The nanobody in this run covered a mixed surface on an acetyltransferase from Archaeoglobaceae: the side of a helix, part of a β-sheet and the loops around them, with charged and aromatic side chains lying close together. The structures were all predicted, and every statement about binding was inferred from them without any measurement.

Target sequence: MFSLEEITIRKASLEDYTEEKYEFIYNWMSQVADYLYFTPKRERMEKDRIRFLASLESNLTVVAVTNDGKVVGQCQLFKSDSPKLSHVAKVGIAVAPSYWRKGIGTALLRKIEEIAKSEGIIKIEAEVIAPNTAALNLFKKNGYHQEGRRLKKFNFKGSLVDEIEFGKFL

Starting nanobody: QVQLVESGGGLVQAGGSLRLSCAASGINVLIANMAWYRQDPGKQRALVARIDSYDDITYDDSVKGRFTISRDNAKNTVHLQMNSLKPEDTAVYYCNARKPFWPTDYWGQGTQVTVSS

Co-folded model of the target and the binder:
């Protein structure tokens, strides 16, 4: 009899991003780096960890965590300081590739949307480059609708690709 | 609310140095896109140096090798070290901040730099 690995979806804490735990995250983020504006570099890892810890103070963060405390997915909500945009937030999400197709992305979105709604957010936006079909499908199946397309915005492996703009009303 | 306060401007002779500081509140300089701009009389503001939220740095060609942008995380401050100053560097210098993902710019009040020949 085999046990399935249990994944917990919850708000992040500082203990989720210790040096050892962040190295695990940094390694799997490197596997998806071509899809991200963030480019992991080994010599910069501790500096990037400190920057990410600082971001937790400003940005609501939800994590998917294994029984042994490894973060295999994370989702952040970015609010605007403009009072005209106080009802809108942008979301960023990443899941370790070895944990795809297990419902983790959906669980992260559902949790952060629940908290965002309780904090007065009415609309969540997301930006996804066109080659990132996994993220495109994740947002579409979770009720996000395409609201725009920015032509040739992103350099993906030396080719200029479009960015898809999504929105969802909570 | 975000506030940026520049300091360190003043009068300096050609060939001299100045260090500009931009103290921030309401935004964490470690995770923001930070920049210095300058405005010559009668012209639009022009980029001098930028350090983005990933520590990638860009300098205008006219200051490259003479100016250095840096962050002081402990003081939530960004600096512009200006060496080998020329009369052409005379301008009002502005600190700029932008959070990732949002198009809102934040500006300081500016600090005058005057380089005498």
């Amino acid at each position: 009899m085999f046990s399935l690995e249990e994944i917990t979806i919850r708000k992040a804490s500082l203990e989720d991003y210790t040096e050892e735990k962040y190295e695990f995250i940094y390694n799997w983020m490197s596997q998806v780096a071509d899809y991200l504006y963030f480019t992991p570099k080994r010599e910069r890892m501790e500096k990037d960890r400190i920057r990410f810890l600082a971001s937790l103070e400003s940005n609501l963060t939800v994590v998917a965590v294994t029984n042994d405390g490894k973060v295999v997915g994370q989702c952040q909500l970015f609010k605007s300081d403009s009072p005209k945009l106080s009802h809108v937030a942008k979301v960023g999400i990443a899941v370790a590739p070895s944990y795809w197709r297990k419902g983790i992305g959906t669980a992260l979105l559902r949790k952060i949307e629940e908290i965002a709604k309780s904090e007065g957010i009415i609309k969540i936006e997301a930006e996804v480059i066109a080659p990132n079909t996994a993220a495109l499908n994740l947002f579409k199946k979770n009720g996000y609708h395409q609201e725009g397309r920015r032509l040739k915005k992103f350099n993906f492996k030396g080719s200029l690709v479009d960015e898809i703009e999504f929105g969802k009303f909570l | 609310q975000v506030q940026l306060v520049e300091s360190g401007g003043g009068l300096v002779q050609a060939g001299g140095s100045l260090r500009l500081s931009c103290a921030a509140s309401g935004i964490n300089v470690l995770i923001a896109n930070m920049a210095w701009y300058r405005q010559d009389p009668g012209k639009q503001r022009a980029l001098v140096a930028r350090i983005d939220s990933y520590d990638d740095i860009t300098y205008d060609d006219s200051v490259k090798g003479r100016f250095t942008i840096s962050r002081d995380n402990a003081k939530n401050t960004v600096h512009l070290q200006m060496n080998s100053l020329k009369p052409e560097d005379t301008a009002v210098y502005y600190c700029n901040a932008r959070k990732p993902f949002w198009p809102t710019d934040y500006w300081g009040q500016g600090t005058q730099v005057t380089v005498s020949s």

Residues are numbered sequentially along each chain, with no antibody numbering scheme. In the starting model, CDR1 lay against the target helix carrying R51, CDR2 reached the same helix and the loop at Y37 and F38, and CDR3 covered the stretch from F78 to K90. Each round mutated the current lead, initially the starting nanobody, and was compared with it.

## Round 1: N28T/I31A

The predicted change in binding for N28T/I31A was a large decrease. In CDR1, N28 had only grazed the target's A54, while I31 had packed against its R51 and S55. The mutant could not be placed confidently on the target. Shortening I31 seemed the likelier cause, given its closer contact, but the mutations were not separated.

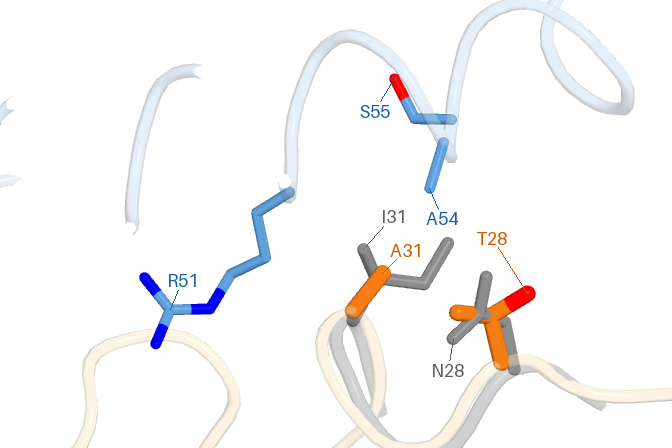
I31A and N28T near the target's R51, A54 and S55, with old side chains gray, new ones orange and target residues blue. Here and below, any dashes link polar atoms that lie close in one sampled model; some don't hold up in repeat predictions, and the text doesn't count them.

## Round 2: L30D/F101W

L30D/F101W appeared highly detrimental to predicted binding. L30 had rested on the target's I50 and R51, and F101 in CDR3 on its F78 and K90. No reliable pose emerged, so either a charge on a nonpolar contact or an oversized ring could have been responsible.

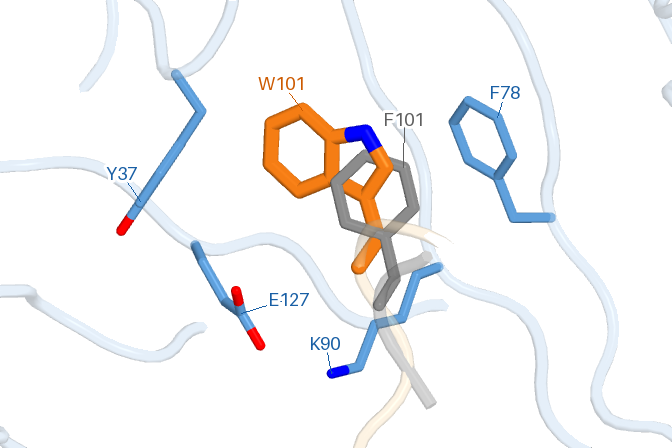
F101W with the target's Y37, F78, K90 and E127.

## Round 3: D55G

The thing to know about D55G is that it left the predicted interaction about where it was. D55 in CDR2 had formed a salt bridge with the target's R51, whereas glycine merely brushed R44 and R51. That exchange cost little, perhaps because solvated charges gain little by pairing. The starting design remained the current lead.

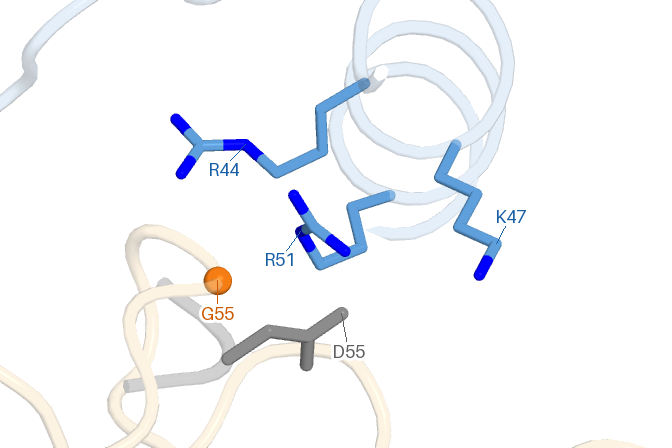
D55G beside the target's R44, K47 and R51.

## Round 4: L30F/S53I

For L30F/S53I, computed binding showed essentially no change. F30 kept leucine's contacts with the target's I50 and R51 and also reached K47. In CDR2, S53 had hardly met R51, while I53 made a backbone hydrogen bond with it. The added contacts brought no net gain, and neither mutation was kept.

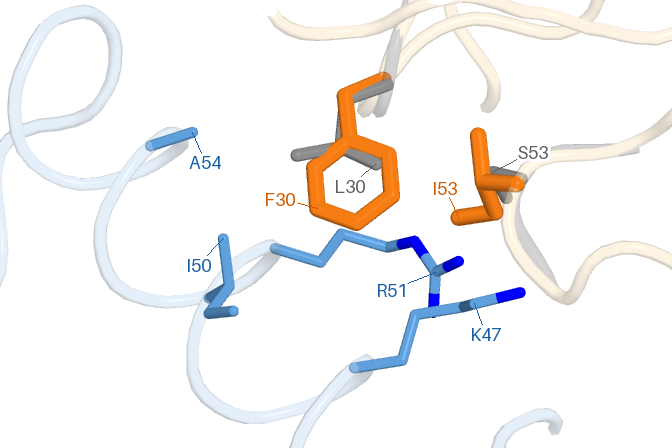
L30F and S53I against the target's K47, I50, R51 and A54.

## Round 5: K99R

K99R appeared inconsequential for predicted binding. Lysine and arginine at this CDR3 position both packed on the target's D81 and formed a salt bridge with it. One long cation apparently served as well as the other, and the current lead stayed.

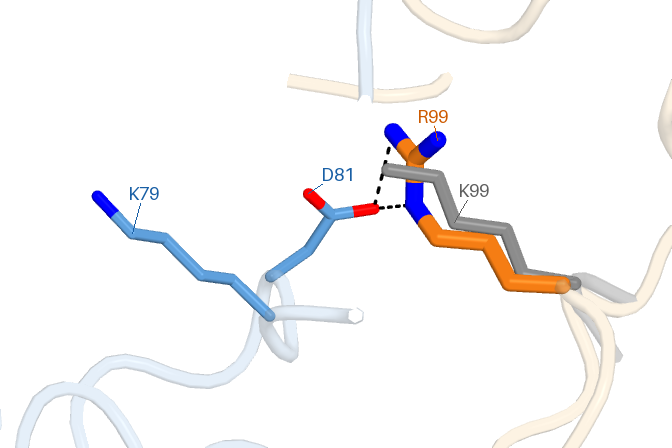
K99R next to the target's K79 and D81.

## Round 6: F101K

F101K strengthened the modelled interaction with the target. Lysine preserved the packing on the target's F78 and K90 and the backbone hydrogen bond to K90, and added a salt bridge to E127. The binder's P100 also settled onto F78. Probably the aliphatic stem stood in for the ring while the charged tip suited the nearby acid. This became the current lead.

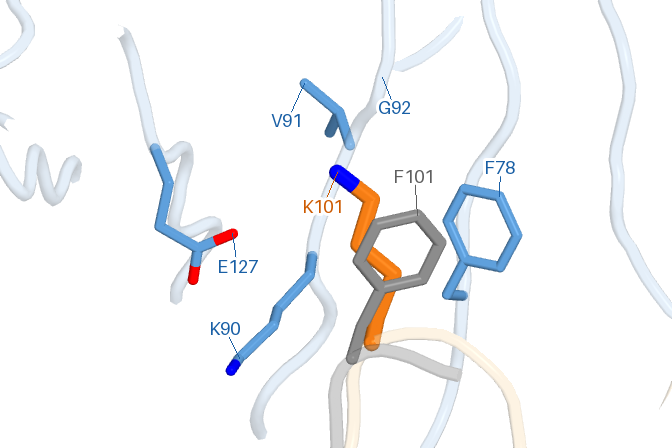
F101K among the target's F78, K90, V91, G92 and E127.

## Round 7: I31S/K101F

With I31S/K101F, predicted binding fell sharply, and no pose could be trusted. The mutations removed the isoleucine lying on the target's R51, A54 and S55 and the lysine paired with its E127. Since the starting design had docked with F101, suspicion fell mainly on the small, polar serine.

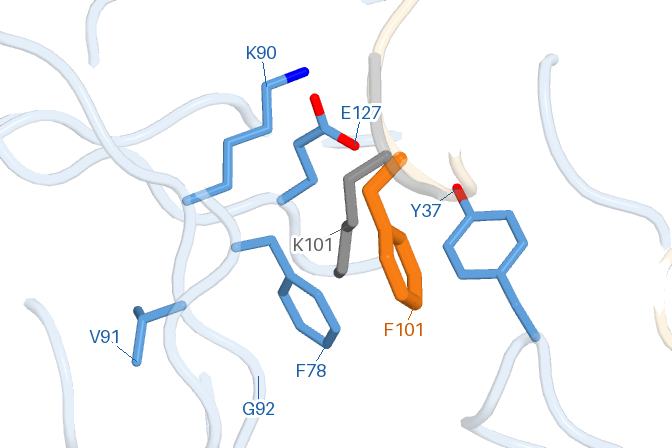
K101F with the target's Y37, F78, K90, V91, G92 and E127.

## Round 8: L30M/K101F

L30M/K101F appeared detrimental to computed binding. M30 retained the packing on the target's I50 and R51, adding A54 and a backbone hydrogen bond to R51. F101, however, lost the E127 salt bridge and the packing on K90, and the binder's P100 came off F78. Undoing round 6 plausibly explained the decline, and the current lead kept L30 and K101.

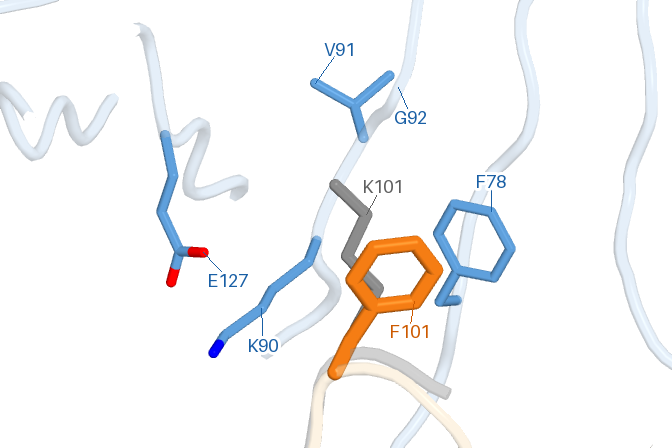
K101F beside the target's F78, K90, V91, G92 and E127.

## Round 9: K101I/W102I

K101I/W102I greatly weakened the predicted interaction, leaving no credible pose. W102 in CDR3 had packed among the target's K79, S80, L85, V88, A89 and K90 and hydrogen-bonded to the backbone of F78 and K79. Isoleucine has neither the broad ring nor its NH donor, although the simultaneous loss of K101 prevented a clean attribution.

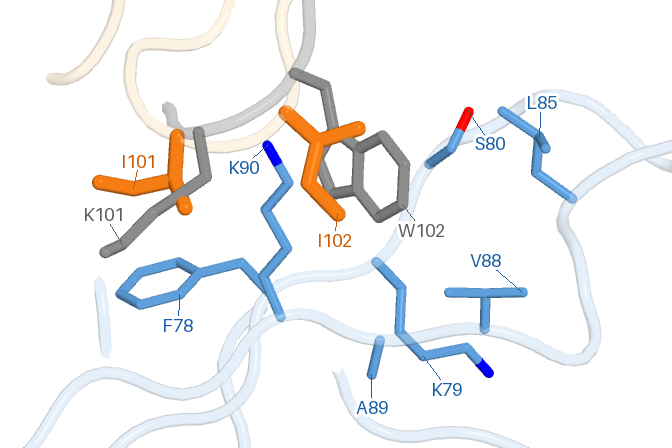
W102I and K101I with the target's F78 to S80, L85 and V88 to K90.

## Round 10: I31E

The computed effect of I31E on binding was a decrease. Glutamate stayed on the target's S55 and hydrogen-bonded to S58 and N59, but gave up isoleucine's packing on R51 and A54. The binder's Y54 also lost the target's Y37. The new polar contacts apparently could not replace nonpolar cover on the helix, so I31 stayed.

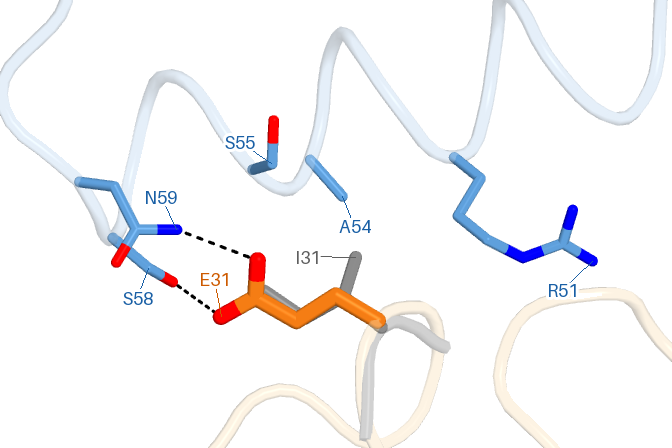
I31E along the target's R51, A54, S55, S58 and N59.

## Round 11: S53D/Y106H

S53D/Y106H appeared beneficial to predicted binding, and both mutations entered the current lead. D53 made a backbone hydrogen bond with the target's R51, which serine had only skimmed. H106 in CDR3 kept tyrosine's hydrogen bond to the target's D81, and the binder's D55 now sat near the like-charged D48. These contacts did not fully explain the gain, since I53 had made the same kind of bond without benefit. An acid near R51 may have helped, but neither mutation was tested alone.

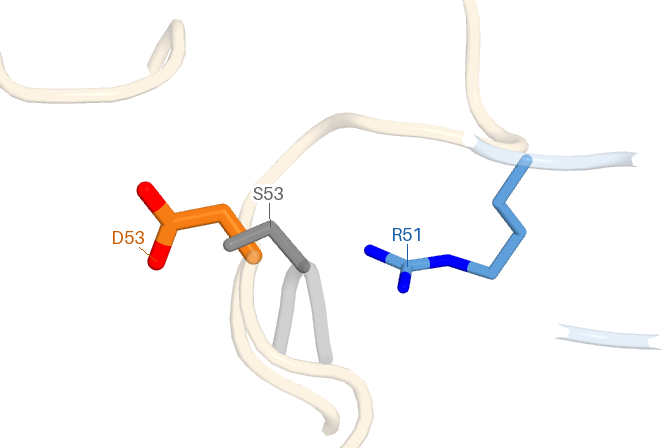
S53D next to the target's R51.

## Round 12: K101F/W102F

What mattered about K101F/W102F was that it severely weakened the modelled interaction. F101 made the same contacts with the target's F78 and K90 as lysine, whose E127 salt bridge was absent from the current lead's model. F102 touched F78, K79, S80 and K90 but lost L85, V88, A89 and tryptophan's hydrogen bonds. The binder's P100 and Y54 also slipped off F78 and Y37, respectively. An aromatic ring alone seemed insufficient at 102, though F101 probably shared the blame.

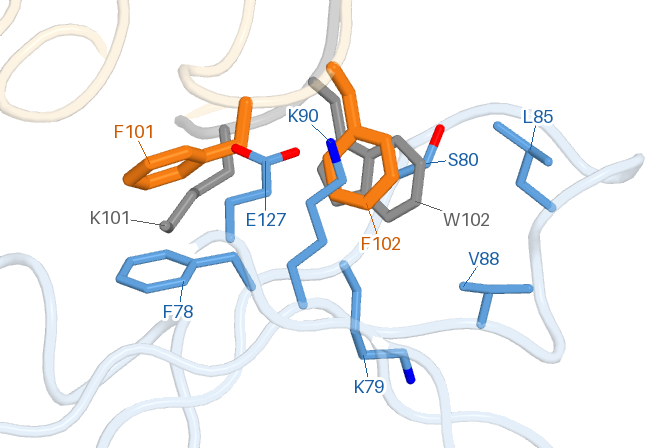
W102F and K101F with the target's F78 to S80, L85, V88, K90 and E127.

## Round 13: W102L

For W102L, the prediction was a steep decrease in binding. Leucine made only glancing contact with the target's K90, and tryptophan's packing and hydrogen bonds were gone. This single mutation showed how heavily the modelled interface depended on W102, which was retained.

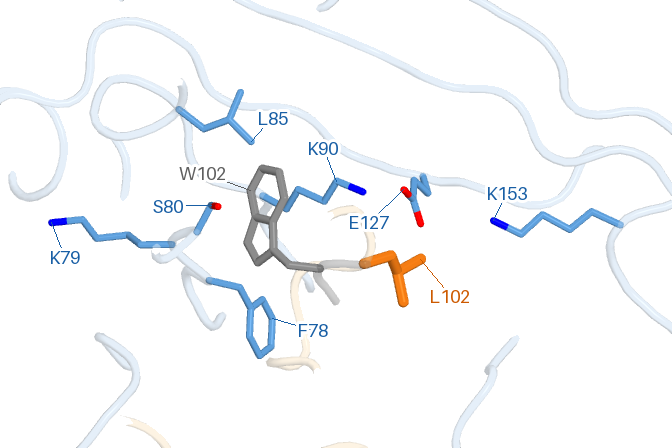
W102L with the target's F78 to S80, L85, K90, E127 and K153.

## Round 14: Y54E/D55P

Y54E/D55P appeared unfavorable for predicted binding and was dropped. E54 still packed on the target's Y37 and F38 and added a hydrogen bond to the F38 backbone. P55 lay on R44 and R51 but lacked the aspartate's salt bridges to K47 and R51 and its backbone hydrogen bond to R44. Since glycine had been tolerated at 55, proline's rigidity or the loss of an aromatic partner for Y37 and F38 seemed likelier causes than the missing charge.

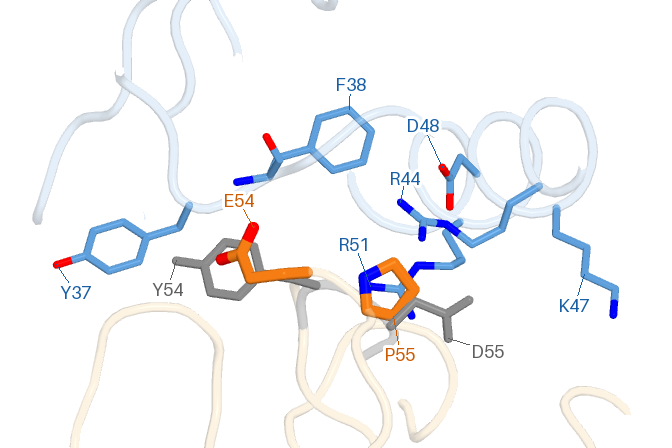
Y54E and D55P near the target's Y37, F38, R44, K47, D48 and R51.

## Round 15: D55G/K99R

D55G/K99R strengthened the predicted interaction, and the pair joined the current lead. Glycine gave up the salt bridges to the target's K47 and R51 but removed the charge beside D48. The binder's Y54 gained a backbone hydrogen bond to R51, and its D56 a salt bridge to K41. R99 formed a salt bridge with the target's D81, on which K99 had by then only packed. Each mutation had been neutral in the starting design, so the benefit may have required their combination or the intervening changes, perhaps because D53 now supplied an acid near R51.

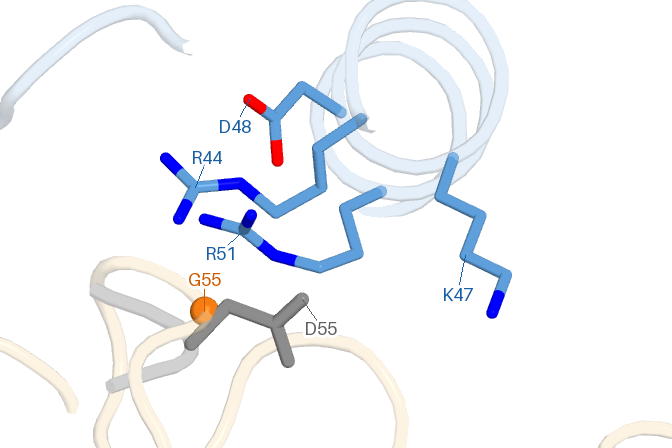
D55G with the target's R44, K47, D48 and R51.

## Round 16: I31Y

I31Y brought a decrease in computed binding. Tyrosine kept the target's A54 and S55, extended to S58 and N59 and hydrogen-bonded to N59, but lost R51. As with glutamate, contacts farther along the helix apparently did not compensate, and the current lead kept I31.

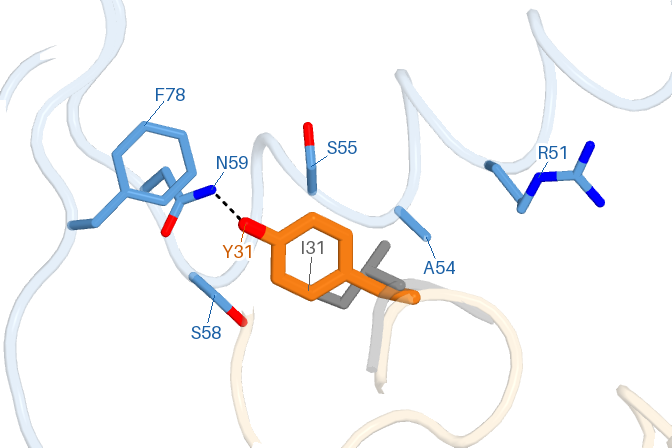
I31Y with the target's R51, A54, S55, S58, N59 and F78.

## Round 17: K101I/W102Y

K101I/W102Y appeared very damaging to predicted binding. I101 packed on the target's F78 and K90 but lost the backbone hydrogen bond to K90. Y102 hydrogen-bonded to E125 instead of the F78 backbone and no longer reached L85 or V88. CDR2 also lost contacts with the target's Y37 and K41. The result fitted a need for tryptophan, though the two mutations were not separated.

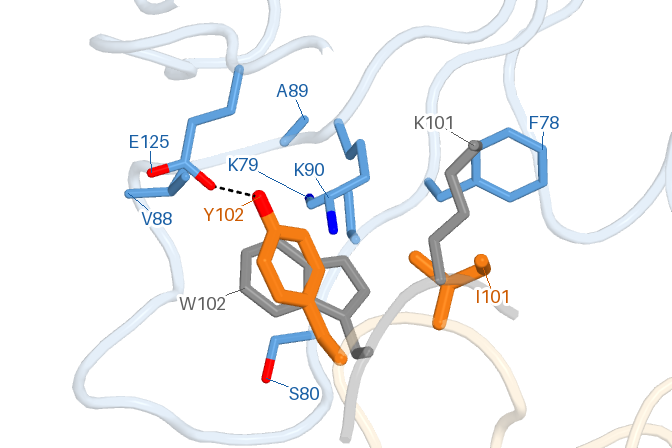
W102Y and K101I with the target's F78 to S80, V88 to K90 and E125.

## Round 18: T104I

T104I left the modelled interaction with the target essentially unchanged. T104 in CDR3 had just brushed the target's D81, and isoleucine came near S80, S82 and L85 as well without packing firmly. The position seemed peripheral, and the mutation was not kept.

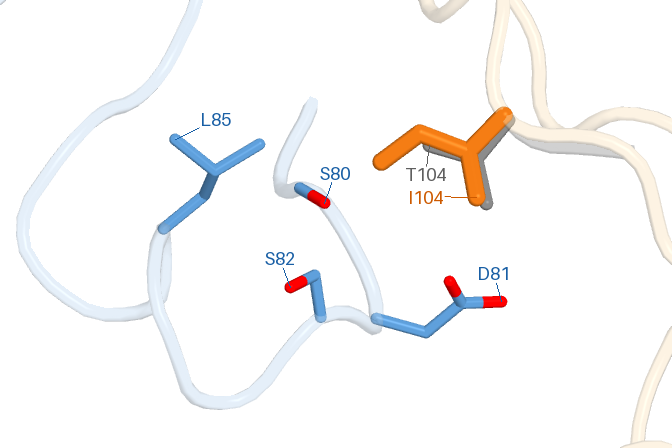
T104I near the target's S80, D81, S82 and L85.

## What this target wants

The best design came from round 15 and carried S53D/D55G/K99R/F101K/Y106H. Its predicted binding was far better than that of the start, and its interface was modelled with confidence.

Final nanobody: QVQLVESGGGLVQAGGSLRLSCAASGINVLIANMAWYRQDPGKQRALVARIDDYGDITYDDSVKGRFTISRDNAKNTVHLQMNSLKPEDTAVYYCNARRPKWPTDHWGQGTQVTVSS

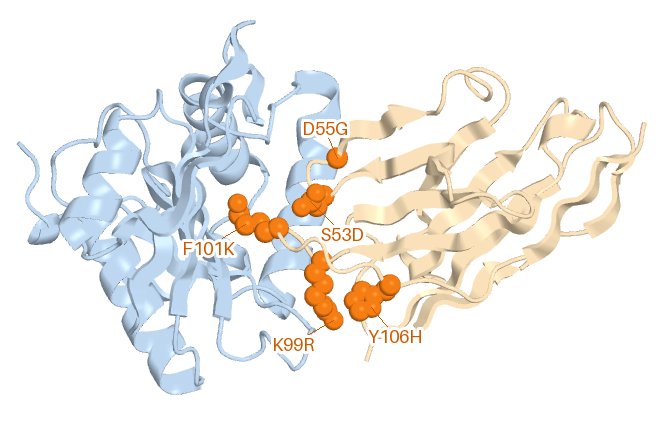
The final complex, with the target pale blue, the binder pale orange and side chains that differ from the start as orange spheres.

The predictions favored, above all, tryptophan at binder position 102, packed from the target's K79 and S80 across to L85, V88, A89 and K90 and hydrogen-bonded to the F78 backbone. Beside it they preferred lysine at 101, lying on F78 and K90, although its E127 salt bridge did not persist. On the target helix they favored isoleucine at 31, covering R51, A54 and S55, with a sizeable hydrophobic residue at 30 on I50.

Around these anchors, the favored design had Y54 on the target's Y37 and F38, D53 at R51, glycine at 55, and D56 paired with K41 and R44. A cation at 99 and a hydrogen-bonding residue at 106 met the target's D81. Support for these choices was less direct, since the gains came from paired mutations and D56 was never varied.

The models argued against replacing W102, even with another aromatic, against returning to phenylalanine at 101, and against small, acidic or bulky aromatic residues at 31. Aspartate at 30, tryptophan or isoleucine at 101 and Y54E/D55P were also disfavored, though only in combinations. Extra contacts at the margins did not make up for lost packing at the anchors.